The surface covered by this nanobody (VHH) was a patch of strands and adjoining loops on the Obg domain of the GTPase Obg from Prochlorococcus marinus. All structures and binding effects here were computed from modelled interfaces, and none was measured. Numbering is sequential along each chain, with no antibody scheme applied.

Target: MQFIDQANIILKAGKGGNGIVSFRREKFVPAGGPSGGNGGKGGSIILVADNNLQTLLDFKFNREIFAKDGFKGGPNKRSGASGENTILKVPCGTEVRDVHTGIILGDLTIDKQSLTIAHGGRGGHGNAYYLSNQNRAPESFTEGQEGEIWEVQLELKLL

Starting binder: QVQLQESGGGLVQAGGSLRLSCAASGTLFKLYTLGWYRQAPGKERELVASITSSGRTKYADSVKGRFTISRDNAKNTVYLQMNSLKPEDTAVYYCAVLRSSSSVDSDRLAYWGQGTQVTVSS

Here is the predicted structure of the unmutated complex.
């Protein structure tokens, strides 16, 4: 088994889901108000230390890691589901460094210790969010936010 | 390691146009949100325009309808077309790589170019 103690990887968290425009009881039933729900949060990328791992070899071949996007909002104010987080297991003793600034983002030293590096994007707002006295039938929505992107160096620190 | 180099600044008369370019080196330009910021003397740096990896744009109210941000992923370049320039547009303009589409403005969440001067005379 080849030993690798450094790897550069790119982590892109998921985009938030869009909000939607919806009204209760379809558009033919005038008793309904705005009911479009918000989008779900995009998935985050989380590193987890695993004392059964001894090398960063898995990252030699998988250098671009994308978490899943959040889901769009639904009718009846139903929020979209959040995107699934992506879990990356690393050996205990792994240091995480931002490639662009050189700043250490964290050090994963204890088995099962976790560190969120790239946060998923916030879900967008559906039209129900915009209900106000001045706008009782809003048709506005927002898109979900892009998830964070980080370029990091993983370095296994051995004594 | 993204390096950013702005160009296209200069002196222009009010009503004129300039096109700013920002060439990026480094990895995966196409995945980043890119922005143009500006800083006038004595003022804080402010967002002018941003464009996400999917092409969604955002503009400061003061420049809507006059400025257009675009990107060319094949050339690793982001552009700011500035039309109908006014004296109050005078500033140093900075290209930025944004780690998030949010307006978090810490140095940890944005990577900046050197800046290019734009001066609009009346």
């Amino acid at each position: 088994m080849q030993f690798i103690d450094q790897a550069n990887i790119i982590l892109k968290a998921g985009k938030g889901g869009n909000g939607i425009v919806s009204f209760r009881r379809e558009k033919f039933v005038p008793a309904g108000g705005p009911s479009g729900g918000n989008g779900g949060k995009g998935g985050s990328i989380i590193l987890v230390a695993d004392n059964n791992l001894q090398t960063l070899l898995d990252f030699k071949f998988n250098r671009e890691i994308f978490a899943k996007d959040g889901f769009k909002g639904g009718p009846n104010k139903r929020s979209g589901a959040s995107g699934e987080n992506t879990i990356l297991k690393v050996p205990c003793g792994t240091e995480v460094r931002d490639v662009h600034t050189g700043i250490i983002l964290g050090d994963l030293t204890i088995d099962k210790q976790s560190l969120t590096i790239a946060h998923g994007g916030r879900g967008g707002h559906g039209n129900a969010y915009y209900l106000s006295n001045q706008n009782r039938a809003p048709e506005s929505f927002t898109e979900g936010q892009e998830g964070e992107i980080w370029e990091v160096q993983l370095e296994l620190k051995l004594l | 390691q993204v390096q950013l180099q702005e160009s296209g600044g200069g002196l222009v008369q009010a009503g004129g146009s300039l096109r700013l370019s920002c060439a990026a080196s480094g990895t995966l330009f196409k995945l980043y949100t890119l922005g143009w910021y500006r800083q006038a003397p004595g003022k804080e740096r402010e967002l002018v325009a941003s464009i996400t990896s999917s092409g969604r744009t955002k503009y400061a109210d003061s420049v809507k309808g006059r400025f257009t941000i675009s990107r060319d992923n094949a050339k690793n370049t982001v552009y700011l077309q500035m039309n109908s320039l006014k004296p109050e547009d005078t500033a140093v303009y900075y290209c930025a790589v944004l780690r998030s589409s949010s307006s978090v403005d810490s140095d940890r969440l944005a990577y900046w170019g050197q800046g290019t001067q734009v001066t609009v005379s009346s």

At the start, the binder's CDR1 lay against target I10, E64, F66 and I149, and CDR2 reached E143 and E146. CDR3 ran along the target from E146 to W150. Each trial was built on the best design up to that point, called the working design.

With L31Q and R99H, the binder was predicted to fall behind the working design. Binder L31 in CDR1 had packed against target F66 and I149. R99 in CDR3 had formed a salt bridge with target D98, paired its backbone with I149 and rested on W150. The variant could not be placed reliably, leaving open whether the polar glutamine, the shorter histidine or both were responsible.

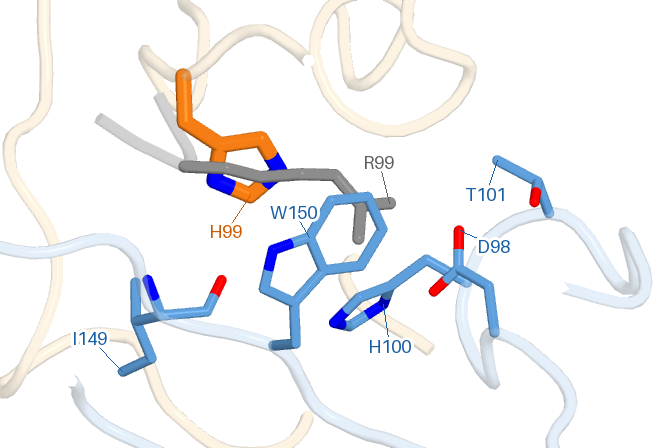
R99H laid onto the earlier pose near target D98, I149 and W150, with the old side chain gray, the new one orange and target residues blue. Each close-up shows one of several predicted models, with close polar atoms joined by dashes; the text counts only contacts that most of the models share.

When L28F and S53I were introduced, predicted binding held steady, and neither was kept. The phenylalanine in CDR1 retained leucine's contacts with target I10 and E64 and also reached E151, while binder R99 gained packing on target I149. Isoleucine in CDR2 only grazed target K12 and E146, as serine had. The added bulk brought no evident benefit.

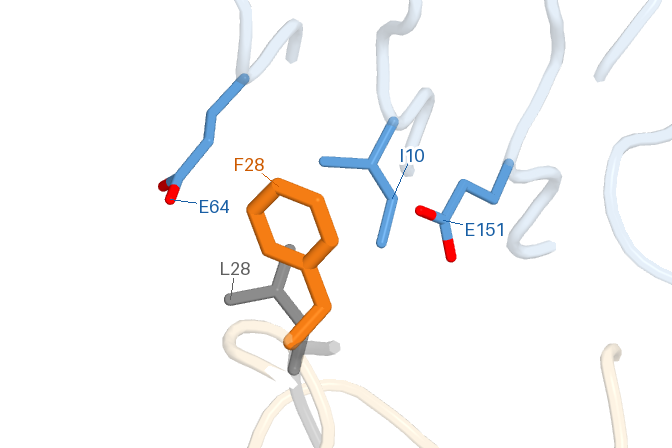
L28F beside target I10, E64 and E151.

Introducing S100R was expected to weaken binding. The binder's serine in CDR3 had sat against target E148, and the arginine variant had no dependable pose. Although a positive charge might seem suited to a glutamate neighbour, there may have been too little room for so long a side chain.

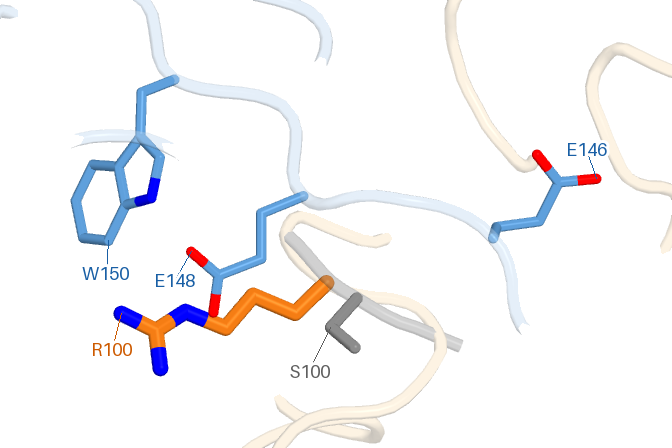
S100R near target E146, E148 and W150.

The modelled interface with L28V and K30R was far better than that of the working design, and both were carried forward. Binder K30 had made no lasting contact, whereas arginine formed a salt bridge with target E64. V28 stayed on target I10, left E64 and gained a backbone hydrogen bond to E151. Binder L31 and S53 each gained a hydrogen bond to target K12, while Y32 lost its bond to target H100. The smaller valine may have cleared the way for arginine, but the two were not tested apart.

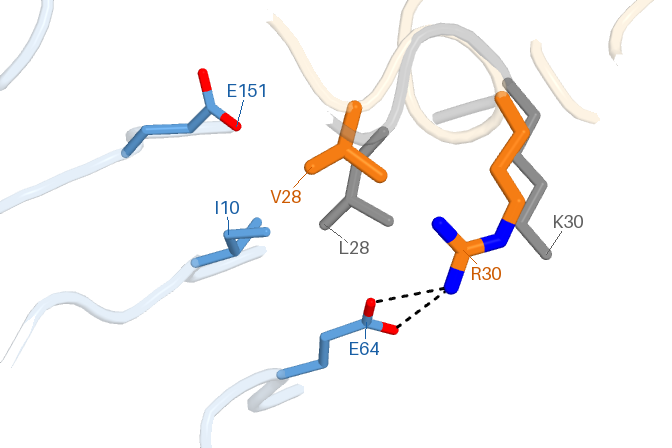
L28V and K30R with target I10, E64 and E151.

Relative to the working design, L31T and Y32S made a far poorer predicted binder. Binder L31 had packed on target I10, F66 and I149, with a backbone hydrogen bond to K12. Y32 had lain against target I149 and E151 and hydrogen-bonded to the latter. No reliable pose emerged, plausibly because two small polar residues could not cover this largely hydrophobic patch.

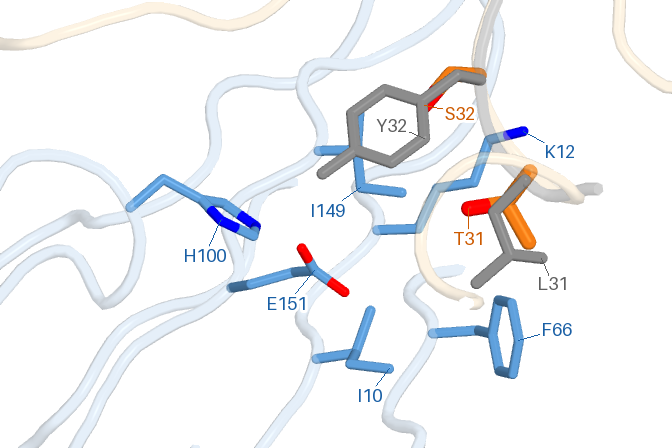
L31T and Y32S laid onto the earlier pose near target I10, F66, I149 and E151.

With L98P, the working design remained by far the better predicted binder. Binder L98 in CDR3 had only brushed target I149, and proline made no consistent contact. The losses were elsewhere: the hydrogen bond from binder T27 to target E151, and the packing of L31 on I149 and R56 on E143. Proline restricts the backbone and lacks an amide hydrogen, so it may have distorted the base of CDR3 and shifted the neighbouring loops.

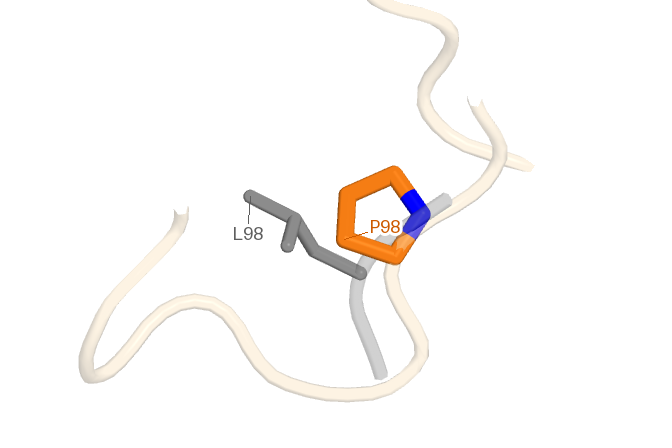
L98P, with no target residue close enough to be drawn.

When L31V and Y32W went in, computed binding declined. Valine kept target I10 but lost F66, I149 and the backbone bond to K12. Tryptophan packed on target H100 and I149 but gave up the tyrosine's hold on E151. Binder R108 gained a salt bridge with target E148, while R56 lost its packing on E143 and S101 its bond to the E146 backbone. The new charge pair apparently could not offset these losses.

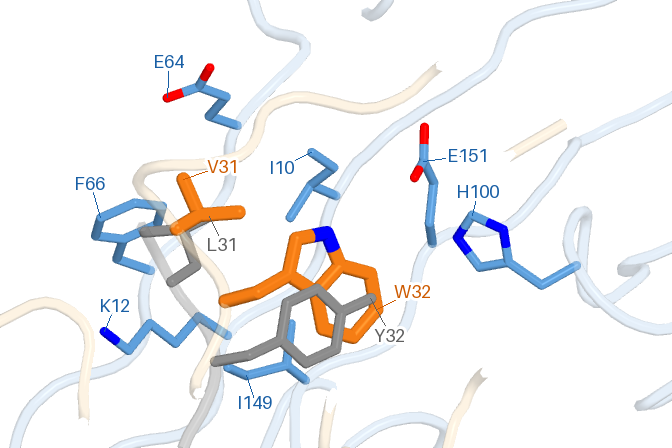
L31V and Y32W among target I10, F66, H100, I149 and E151.

Introducing S100K, S101F, S102P and Y111D was predicted to weaken binding greatly. In CDR3, S100 had touched target E148, S101 had hydrogen-bonded to the E146 backbone, S102 had skimmed Q145, and Y111 had packed on H100. The variant had no trustworthy pose. Crowding at the loop and loss of the aromatic contact were both possible causes.

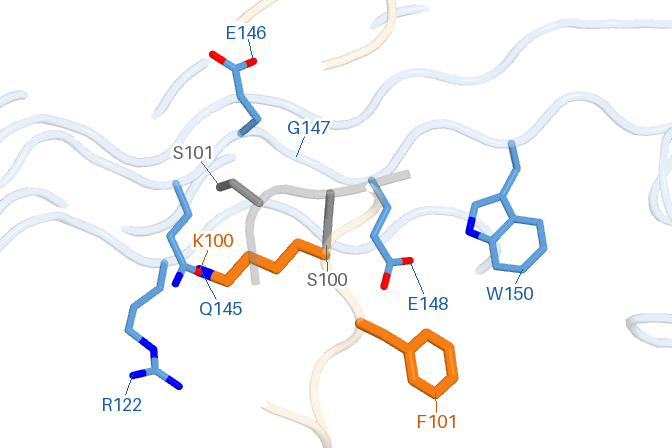
S101F and S100K laid onto the earlier pose near target Q145, E146, E148 and W150.

The modelled interface with S100G, S101P, S103G and L109H was better than the working design's, and all four were adopted. Binder G100 gave up packing on target E148 and just brushed G147. P101 traded the hydrogen bond to the E146 backbone for packing on Q145, and position 103 stayed out of contact. H109 left target W150 and grazed E148, while binder L31 lost its packing on I149. These contacts did not explain the gain, though glycine and proline may have favored a better-fitting CDR3 shape.

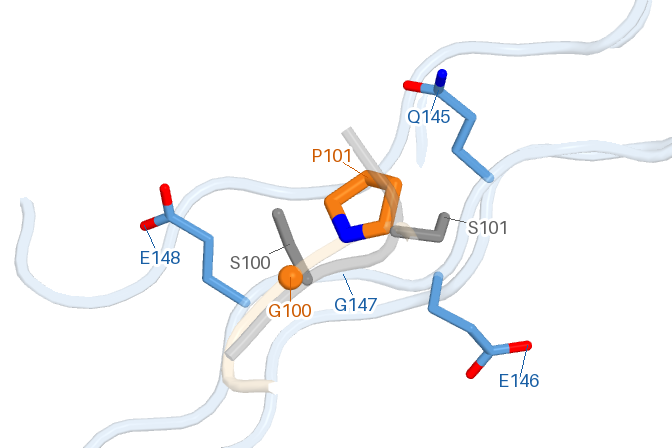
S101P and S100G along target Q145, E146, G147 and E148.

Relative to the working design, D107S made an equivalent predicted binder and was set aside. Neither aspartate nor serine at this CDR3 position made steady contact with the target, so the charge there seemed to matter little.

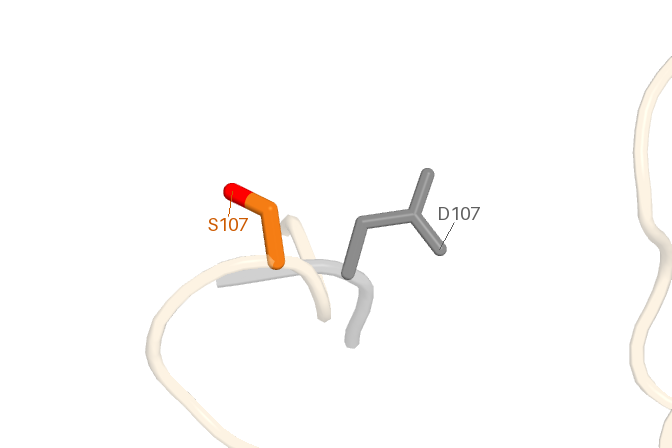
D107S, with no target residue near enough to appear.

With T52G, R56G, K58N and S102A, the binder was predicted to outperform the working design, and it took over that role. Binder T52 had packed on target E146. R56 had formed salt bridges with E143 and E146, but also pressed against the like-charged K15. The two glycines hardly touched the target, and positions 58 and 102 made no steady contact before or after.

Binder S53 exchanged its bond to target K12 for hydrogen bonds to E146. L31 moved from target I10 back to I149, while R99 lost its packing on I149. Trimming CDR2 may have relieved repulsion and let S53 settle against E146, though no single change could be credited.

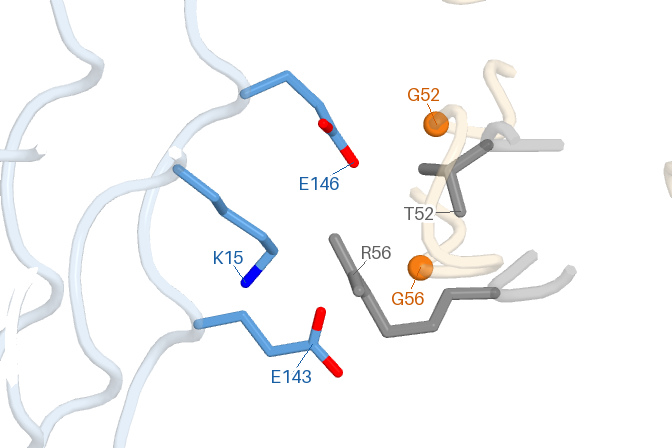
R56G and T52G near target K15, E143 and E146.

When R99H was introduced alone, predicted binding improved, and the change was kept. Histidine gave up the salt bridge with target D98, preserved the backbone pairing with I149 and the packing on W150, and added a hydrogen bond to the I149 backbone. Binder Y111 gained a hydrogen bond to target D98 and packing on T101, perhaps using space the arginine had vacated, and V28 gained packing on E151. This cast suspicion on L31Q in the first trial, although the rest of the binder had differed then.

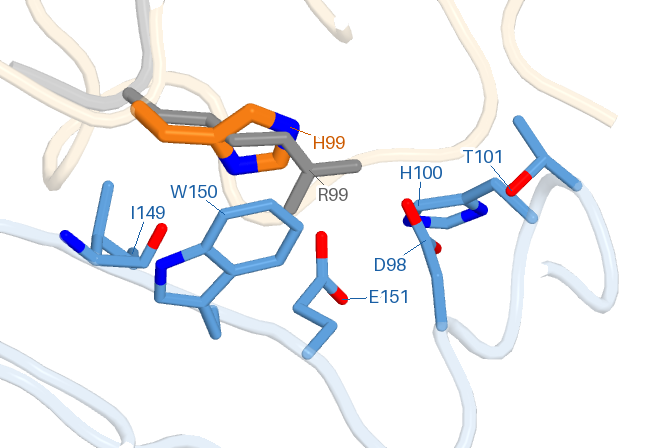
R99H with target D98, T101, I149 and W150.

Introducing L31F and Y111S was expected to weaken binding sharply. Binder L31 had fitted against target F66 and I149 and bonded through its backbone to K12, while Y111 had engaged D98, H100 and T101. No dependable pose was found. Phenylalanine may have been too bulky for its site, and serine was probably too short to replace tyrosine's contacts.

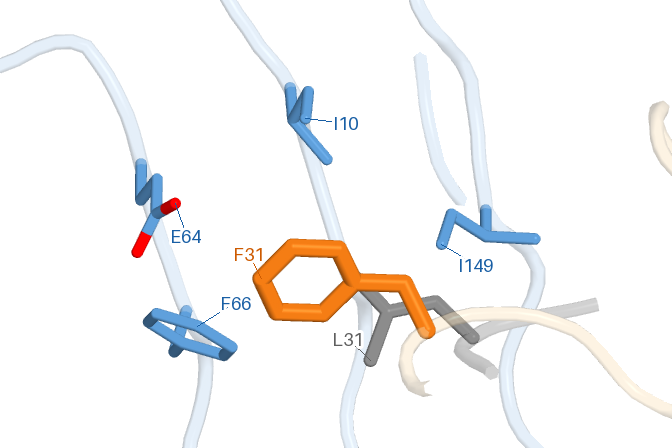
L31F near target I10, E64, F66 and I149.

The modelled interface with Y32R was worse than that of the working design. Arginine stayed on target I149 and replaced the tyrosine's packing and hydrogen bond at E151 with a salt bridge. Binder L31 lost its backbone bond to target K12, and Y111 its packing on T101. The rigid ring seemed to seat CDR1 better than a flexible charged chain did.

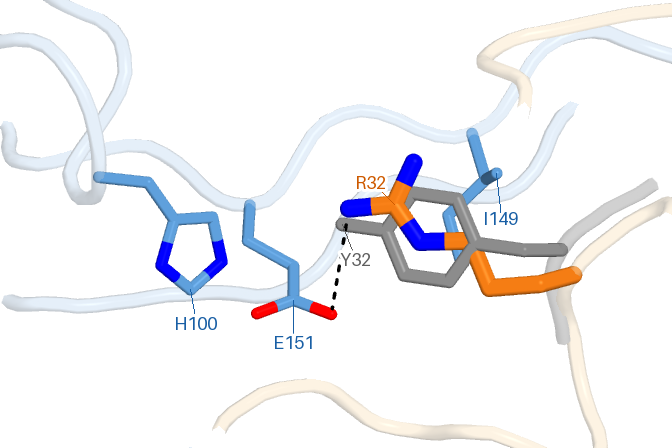
Y32R with target H100, I149 and E151.

Relative to the working design, Y32F and G56R made a much poorer predicted binder. Phenylalanine kept target I149 but, lacking the hydroxyl, lost the hydrogen bond to E151, along with the packing there. The restored arginine packed on target E143 and formed a salt bridge with it, and binder V2 gained a backbone bond to H100. However, binder V28 lost its packing on E151, L31 its bond to K12, and S53 a bond to E146. Either change could have unsettled the loops.

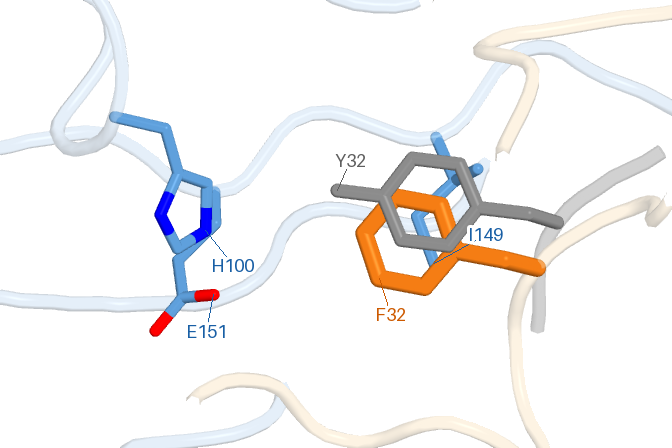
Y32F with target H100, I149 and E151.

The best design overall was the one made by R99H alone, and it was predicted to bind far better than the start, with a confidently modelled interface. It carried L28V, K30R, T52G, R56G, K58N, R99H, S100G, S101P, S102A, S103G and L109H.

Final binder: QVQLQESGGGLVQAGGSLRLSCAASGTVFRLYTLGWYRQAPGKERELVASIGSSGGTNYADSVKGRFTISRDNAKNTVYLQMNSLKPEDTAVYYCAVLHGPAGVDSDRHAYWGQGTQVTVSS

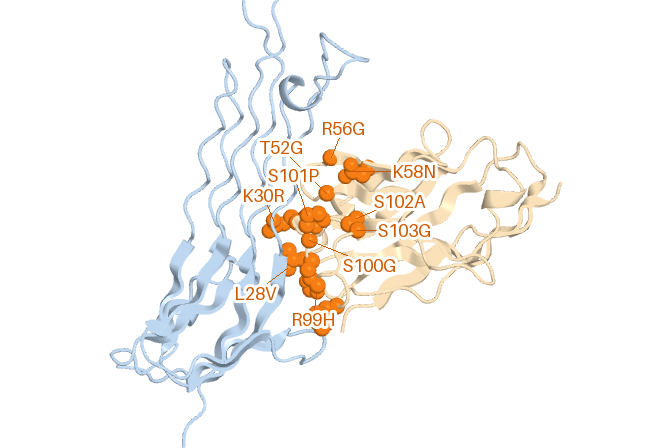
The whole final complex, with the target pale blue, the binder pale orange and side chains differing from the start as orange spheres.

The predictions favored a binder centred on the target strand from I149 to E151. In CDR1, that meant a compact hydrophobic V28 on target I10, R30 paired with E64, leucine at 31 against F66 and I149, and tyrosine at 32 offering both a ring and a hydroxyl to E151. In CDR3, they favored H99 bonded to the target I149 backbone, H99 and H109 against W150, G100 and P101 beside the target loop around Q145, and Y111 reaching D98, H100 and T101. In CDR2, they favored small residues, with S53 and S54 hydrogen-bonding to target E146.

The predictions argued against proline at binder position 98, long basic side chains at 100, and replacing L31, Y32 or Y111, although L31 and Y111 were only ever changed alongside other residues. They also gave no support to adding salt bridges at the expense of close packing and hydrogen bonds, even on this acidic surface.